# Refining a nanobody against a VOC domain

The target is a VOC domain-containing protein, of which this sequence may be a single domain. The site spans strands bearing aromatic and aliphatic side chains, together with the loops around them.

Target sequence: MELGAFSVSLTVKDINKSKAFYENLGFQSFGGDPEQHWLIMKNGSCVIGLFQGMFEQNILTFNPGWNQEAENMDWFTDVRDLQKQLKEKGIKILSEADEAGEGPESFTIEDPDGNPILIDQHR

Starting nanobody: QVQLVESGGGLVQAGGSLRLSCAASGSTSSIFLYGWYRQAPGKERELVAAILNKLGETYYADSVKGRFTISRDNAKNTVYLQMNSLKPEDTAVYYCAALDLSNNKQYWGQGTQVTVSS

Folding the sequences together gives this model.
């Protein structure tokens, strides 16, 4: 089972302090605006999002159909098929993708410890 | 593209209530979260409430906790801000915003004025 590109959306208390910290780890700004309290940073294939005061739990995110460079892949498992396969494995889907249609859609799950996971297809 | 249209602002007495609505249209399936921001005259724009589009978690600034409630009607693609126990310091233009991580863009509505009289 391939879930696509991976990133982590981090809740932060002081986005400027966090930005400086991750810059020291070799991350560079890729999108967003710290003055709007959100920022996407990359270090090679590593992707993080910093969000100040927008949610309280960090979020694991997968993007079916994207490689780690956010480029469209020729072959991938559609988000609706991933949802079906996970249901067949007995995994509870918290917020379901509409199983009809094609293109962008998403669903959510949580791990056994309640860590949120977003499966978010953008194509 | 995402379009956001706010409504429901107006004049209200201190202690009163208002409900703001934000109708979202366009390519909304990629929206990561919706937020309500406000800007009072001479002040910087501040986030007052947020809701994660798919995860549903809500967040509130300390100044409005217990008084404001953000919610979403997925069928209508509409985000609400229920504002109770309003104070004169809540007077501001309120803006709906949507954050789209597929293209790293934040979309804004035109704003709706809320005025709380003493």
């Amino acid at each position: 089972m391939e879930l696509g590109a991976f990133s982590v959306s981090l809740t932060v208390k002081d986005i400027n302090k966090s930005k400086a910290f991750y810059e020291n780890l070799g991350f560079q700004s890729f999108g967003g605006d710290p003055e709007q309290h959100w920022l996407i940073m990359k270090n090679g294939s590593c992707v993080i999002g910093l969000f100040q005061g927008m949610f309280e739990q960090n979020i694991l995110t997968f993007n079916p159909g994207w490689n780690q460079e956010a480029e469209n892949m020729d072959w991938f498992t559609d988000v609706r098929d991933l949802q079906k396969q996970l249901k067949e494995k007995g995994i509870k889907i918290l917020s379901e993708a509409d199983e009809a249609g094609e293109g962008p859609e998403s669903f959510t799950i949580e791990d056994p410890d309640g860590n949120p996971i977003l499966i978010d297809q953008h194509r | 593209q995402v379009q956001l249209v706010e409504s429901g602002g107006g004049l209200v007495q201190a202690g009163g209530s208002l409900r703001l609505s934000c109708a979202a249209s366009g390519s909304t399936s990629s929206i990561f979260l919706y937020g309500w921001y406000r800007q009072a005259p001479g002040k910087e724009r501040e986030l007052v409430a947020a809701i994660l589009n798919k995860l549903g978690e809500t967040y509130y600034a300390d100044s409005v906790k217990g008084r404001f409630t953000i919610s979403r009607d997925n069928a209508k693609n509409t985000v609400y801000l229920q504002m109770n126990s309003l104070k004169p310091e809540d007077t501001a233009v309120y803006y709906c915003a949507a954050l789209d991580l597929s293209n790293n863009k934040q979309y804004w509505g035109q704003g709706t004025q809320v005025t709380v009289s003493s």

All structures here come from models, and every effect on binding is predicted from them rather than measured. Numbering runs sequentially along each chain, not by an antibody scheme. Each step mutates the nanobody and is compared with the reference, the best design so far.

## CDR2 and the W38 patch

Step 1 changes K to Q at position 54 and L to V at 55, both in CDR2, and K to T at 105 in CDR3. Predicted binding is much weaker, so the starting design remains the reference. The binder's K54 lies along the target's S95, S106, T108 and L118 and forms a salt bridge with E105. Glutamine keeps some hydrogen bonds but loses the bridge and most of the packing. Valine at 55 no longer reaches the target's I59, while position 105 only grazes W38 either way. The CDR2 losses are the likelier cause.

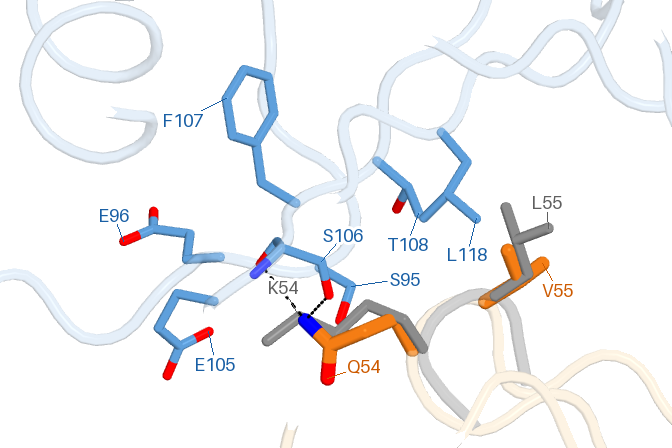
K to Q at 54 and L to V at 55 near target S95, E105, S106 and T108, with old side chains gray, new ones orange and target residues blue. Only one of the repeated predictions is pictured each time, with dashes for its possible hydrogen bonds; only those that persist from model to model count as bonds in the text.

Step 2 changes K to T at position 105 and Q to L at 106, in CDR3. This is a better predicted binder, and both mutations enter the reference. Position 105 stays peripheral. Leucine at 106 trades a hydrogen bond and packing with the target's W38 for packing against Q36, and the binder's Y37 gains a hydrogen bond to that residue's backbone. A nonpolar side chain may fit this edge better.

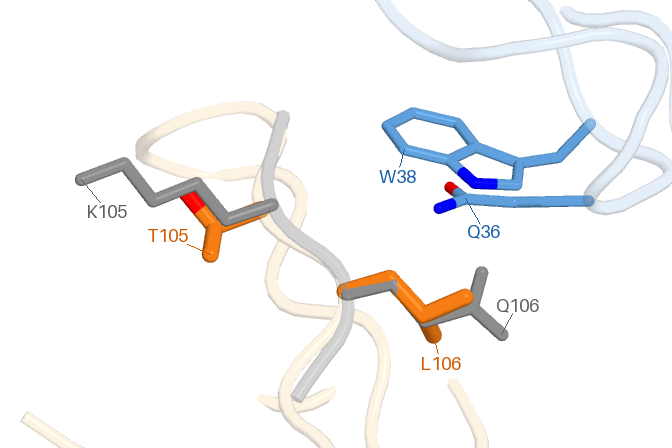
Q to L at 106 and K to T at 105, beside target Q36 and W38.

## The loop around F55

Step 3 changes S to D at position 29 in CDR1 and E to Y at 57 in CDR2. The result is a predicted loss, and neither is kept. Aspartate cannot donate serine's hydrogen bond to the backbone of the target's P104. Tyrosine leaves the target's F55 and E56 for Q57 and P116, giving up another backbone hydrogen bond. Either change could be responsible.

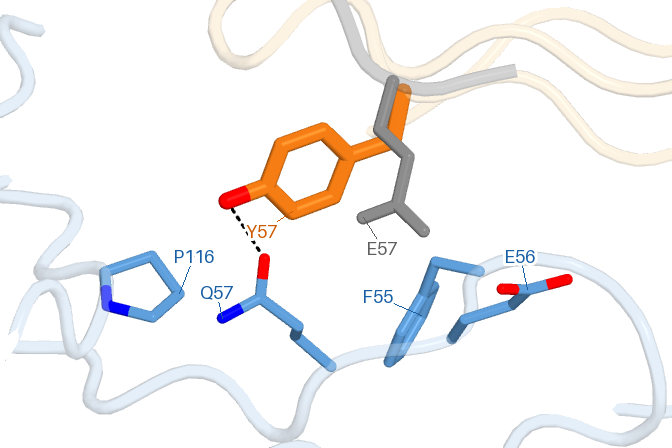
E to Y at 57, with target F55, E56, Q57 and P116.

Step 4, Y to F at position 59 in CDR2 with L to F at 101 in CDR3, gives a poorer predicted binder. The reference stands. Position 59 still covers the target's G53 through E56, but phenylalanine at 101 touches F51 without leucine's contact to W38. The binder's E57 also sits close to the like-charged target E56, which may add to the cost.

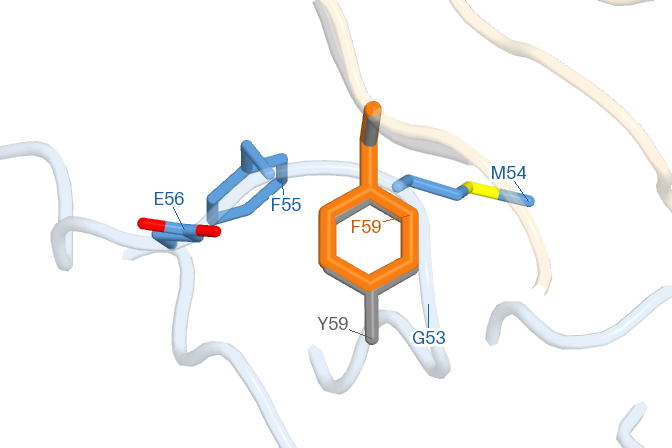
Y to F at 59, against target G53, M54, F55 and E56.

Step 5 combines L to N at position 33 in CDR1, E to L at 57 and T to I at 105. Predicted binding is far weaker, and all are discarded. The model cannot place this variant reliably, so its contacts are unknown. In the reference, the binder's L33 rests on the target's M54 and its E57 bonds to the E56 backbone, roles that the replacements are chemically ill suited to fill.

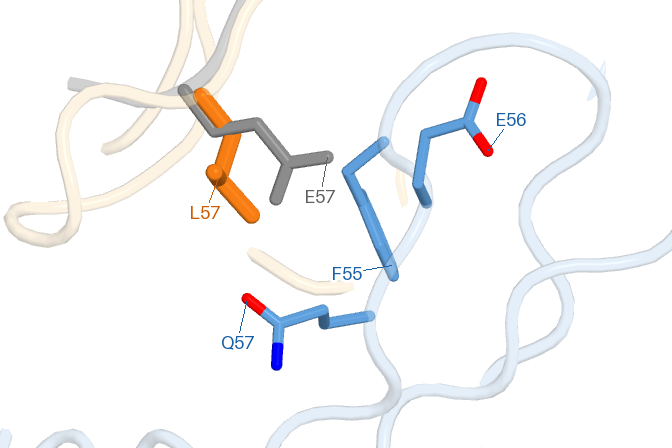
E to L at 57, laid onto the reference pose near target F55, E56 and Q57.

## Between H122 and W38

Step 6 changes S to G at position 30 in CDR1 and L to T at 101. Predicted binding is weaker, leaving the reference unchanged. Position 30 has little contact before or after. Threonine gives up leucine's packing on the target's W38 and F51 and only brushes D120 and H122, apparently gaining nothing in return. The binder's Y37 also loses its hydrogen bond.

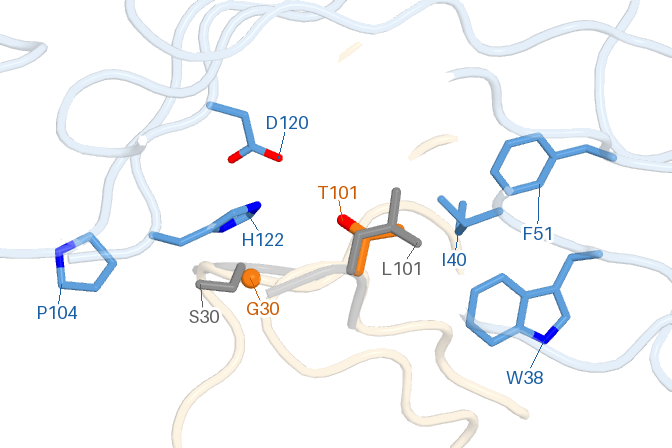
L to T at 101 and S to G at 30, among target W38, F51, P104, D120 and H122.

Step 7 changes L to R at position 52 in CDR2 and S to N at 102 in CDR3. A large predicted loss follows, and both are dropped. Asparagine adds a hydrogen bond to the backbone of the target's H122, but arginine abandons leucine's contact with F55. The binder's F32 and L55 both leave the target's I59, and its K54 loses a backbone bond to S95. A long, charged side chain at 52 probably disturbs its neighbours.

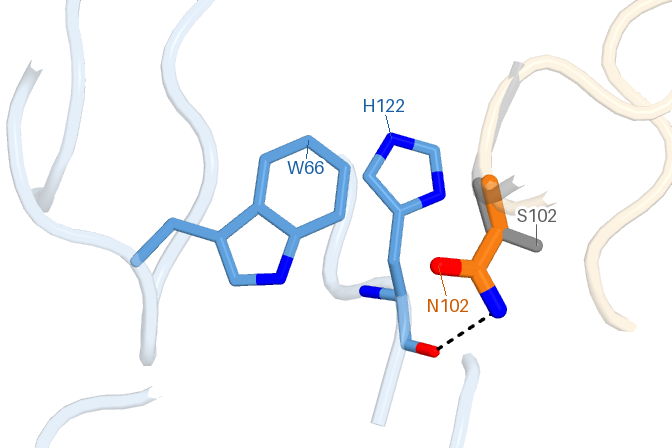
S to N at 102, near target W66 and H122.

Step 8 changes L to S at position 101 and N to L at 104, in CDR3. It brings a predicted gain and becomes the reference. Serine surrenders the packing on the target's W38 and F51 but, unlike threonine, hydrogen-bonds to D120 and H122. Leucine at 104 extends asparagine's contact with W38 to the target's F30 and I40. Each residue seems matched to its surroundings, one polar and one greasy, though their contributions cannot be separated.

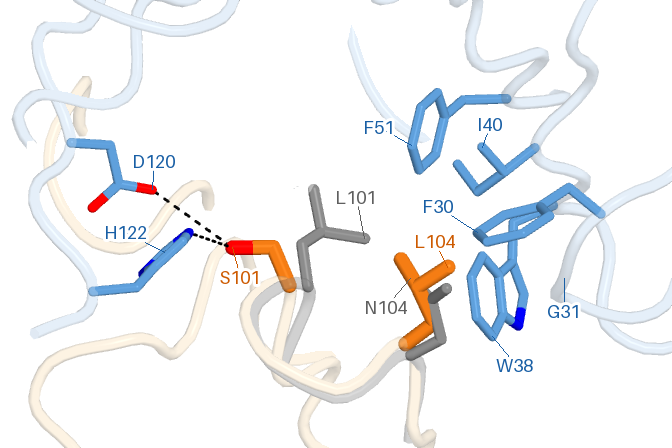
N to L at 104 and L to S at 101, with target F30, W38, I40, D120 and H122.

Step 9 changes S to G at position 30, N to R at 53 in CDR2 and L to I at 99 in CDR3. Predicted binding is stronger, and all are carried forward. Isoleucine keeps the target's W38 and exchanges F51 for M54, while arginine merely skims S106. Glycine loses a hydrogen bond to H122. The binder's Y37, L47 and S101 also lose contacts with the target's Q36, M54 and D120, respectively. These contacts do not explain the gain.

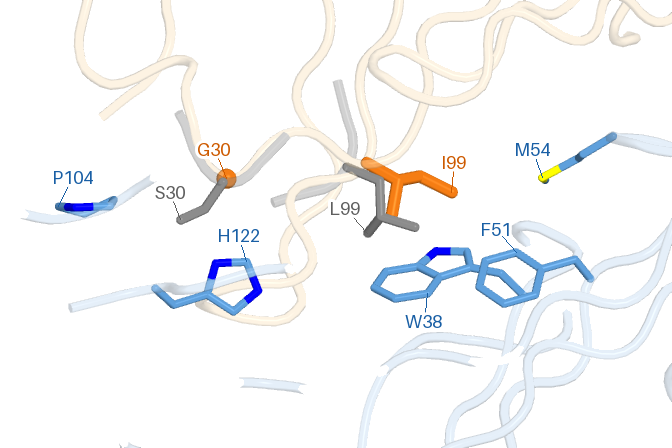
L to I at 99 and S to G at 30, near target W38, F51, M54 and H122.

## The hydrophobic centre and its neighbours

Step 10, F to P at position 32 in CDR1 with T to Y at 105, yields a much poorer predicted binder and is rejected. The binder's F32 nestles among the target's F51, F55, I59 and L118, where proline makes no lasting contact. Tyrosine at 105 remains marginal. Emptying this hydrophobic cluster probably outweighs the contacts gained elsewhere.

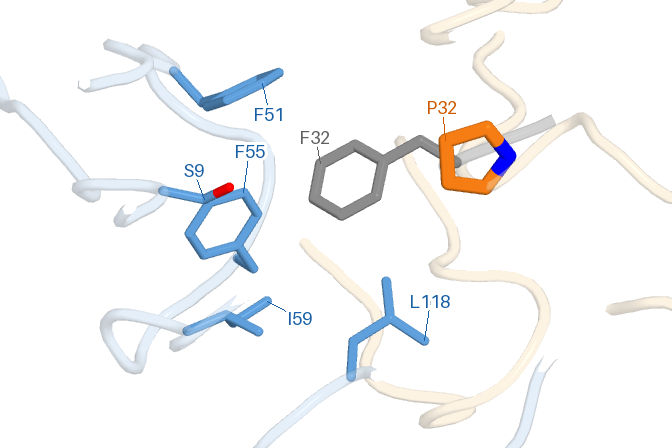
F to P at 32, facing target F51, F55, I59 and L118.

Step 11 changes K to S at position 54, L to V at 55 and S to Y at 101. The predicted loss is large, so the reference holds. Serine at 54 keeps hydrogen bonds to the target's S95 and S106 but lacks lysine's packing and salt bridge, and valine again falls short of I59. Tyrosine exchanges the bond to the target's H122 for one to S9, plus packing on I40 and F51. The echo of step 1 points to the shortened CDR2 side chains.

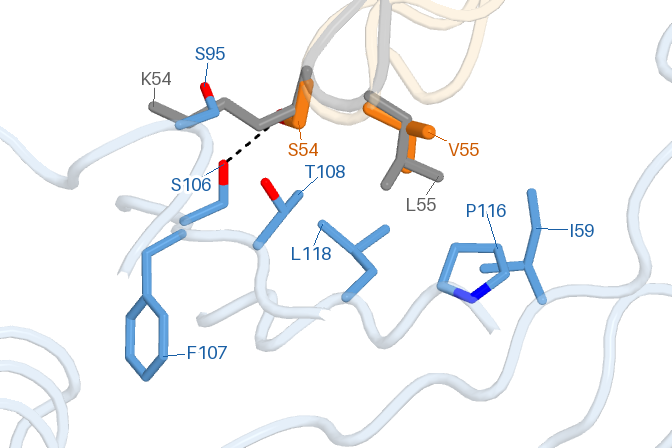
K to S at 54 and L to V at 55, with target I59, S95, S106, T108 and L118.

Step 12 changes F to V at position 32 and L to E at 33. Predicted binding is far weaker, and neither survives. No dependable pose emerges. Plausibly, valine underfills the hydrophobic cluster while glutamate brings a charge against the target's nonpolar M54.

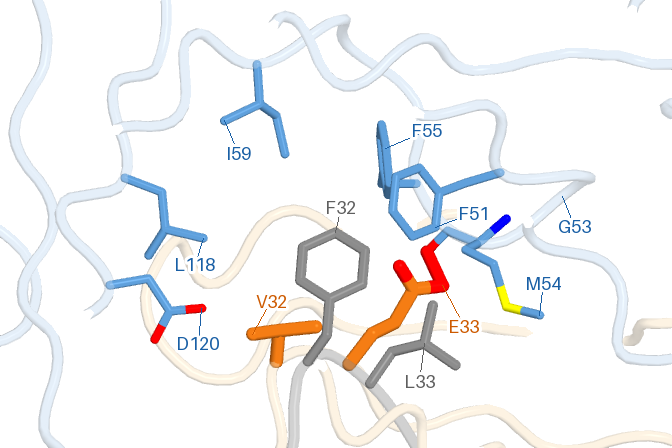
F to V at 32 and L to E at 33, near target F51, M54, F55 and I59.

Step 13 changes L to M at position 33, I to R at 99 and L to F at 104. This is a far poorer predicted binder and is set aside. Methionine retains the contact with the target's M54. Arginine keeps W38 and M54 and bonds to the Q36 backbone, but puts a charge in nonpolar surroundings. Phenylalanine touches W38 without reaching F30 or I40, suggesting that shape matters as well as hydrophobicity.

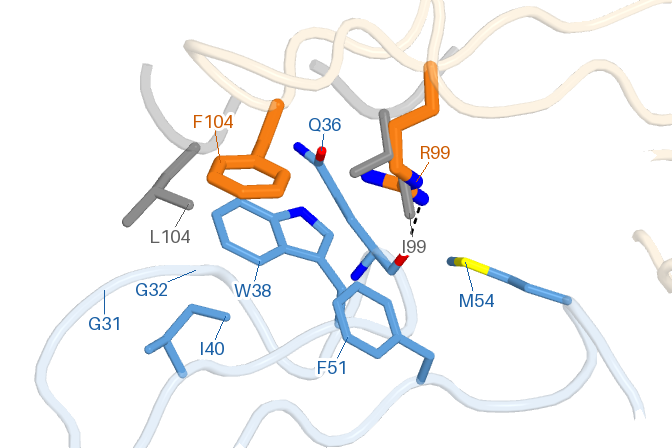
I to R at 99 and L to F at 104, around target Q36, W38, I40 and M54.

## The edges at Q36 and E56

Step 14 changes G to D at position 56 in CDR2 and L back to Q at 106. Predicted binding is weaker, and the reference stays. Glutamine packs on the target's Q36 and W38 as leucine does, and regains its hydrogen bond to W38. Aspartate makes no consistent contact, but the binder's nearby K54 rearranges and loses its salt bridge to the target's E105, so the cost may be indirect.

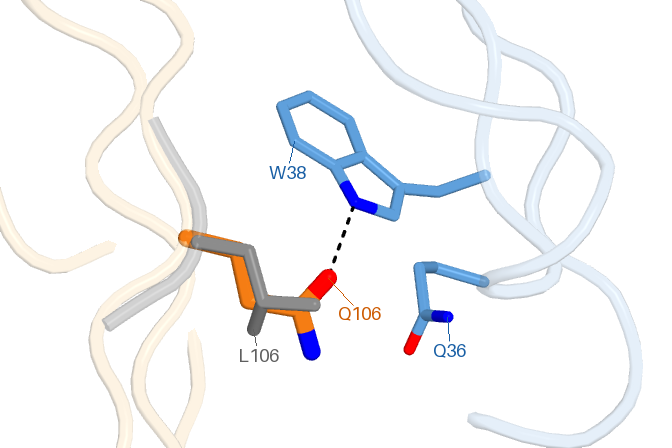
L to Q at 106, beside target Q36 and W38.

Step 15 changes L to T at position 52 and Y to E at 59. Predicted binding is essentially unchanged, and the reference is retained. Threonine still meets the target's F55. Glutamate covers G53 through F55 but approaches the like-charged E56, and the binder's E57 loses its backbone hydrogen bond. New packing by the binder's L33 on the target's F51 and F55 may compensate.

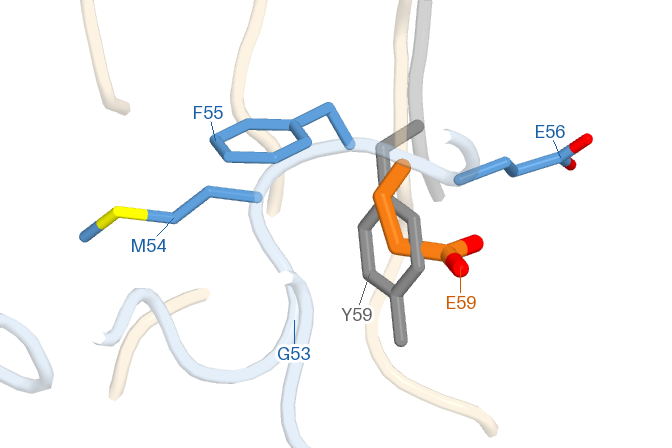
Y to E at 59, against target G53, M54, F55 and E56.

## The interface as a whole

The best design comes from step 9 and carries the mutations of steps 2, 8 and 9. It is a far better predicted binder than the start, with a confidently modelled interface.

Final nanobody: QVQLVESGGGLVQAGGSLRLSCAASGSTSGIFLYGWYRQAPGKERELVAAILRKLGETYYADSVKGRFTISRDNAKNTVYLQMNSLKPEDTAVYYCAAIDSSNLTLYWGQGTQVTVSS

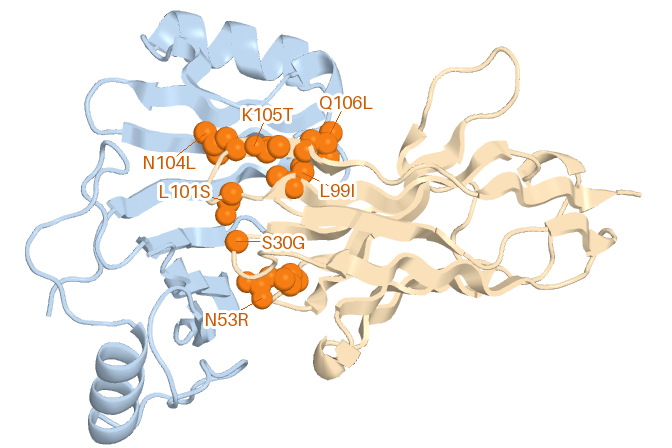
The final complex, with the target pale blue, the binder pale orange and side chains that differ from the start as orange spheres.

Because mutations came in groups, each preference is an inference. The predictions favor a binder with an aromatic F32 in the target's F51, F55, I59 and L118 cluster, and a nonpolar L33 on M54. In CDR2, they favor a long, positive K54 that reaches the target's E105, beside a leucine at 55 that reaches I59. Around the target's W38, they favor aliphatic residues at binder positions 99, 104 and 106, with serine at 101 bonding to H122. Positions 52 and 59 tolerate some change, and 105 contributes little contact.

The predictions disfavor shrinking the binder's 32, 54 or 55, placing charges at 33 or 99, arginine at 52, and trading hydrophobic fit for an extra hydrogen bond.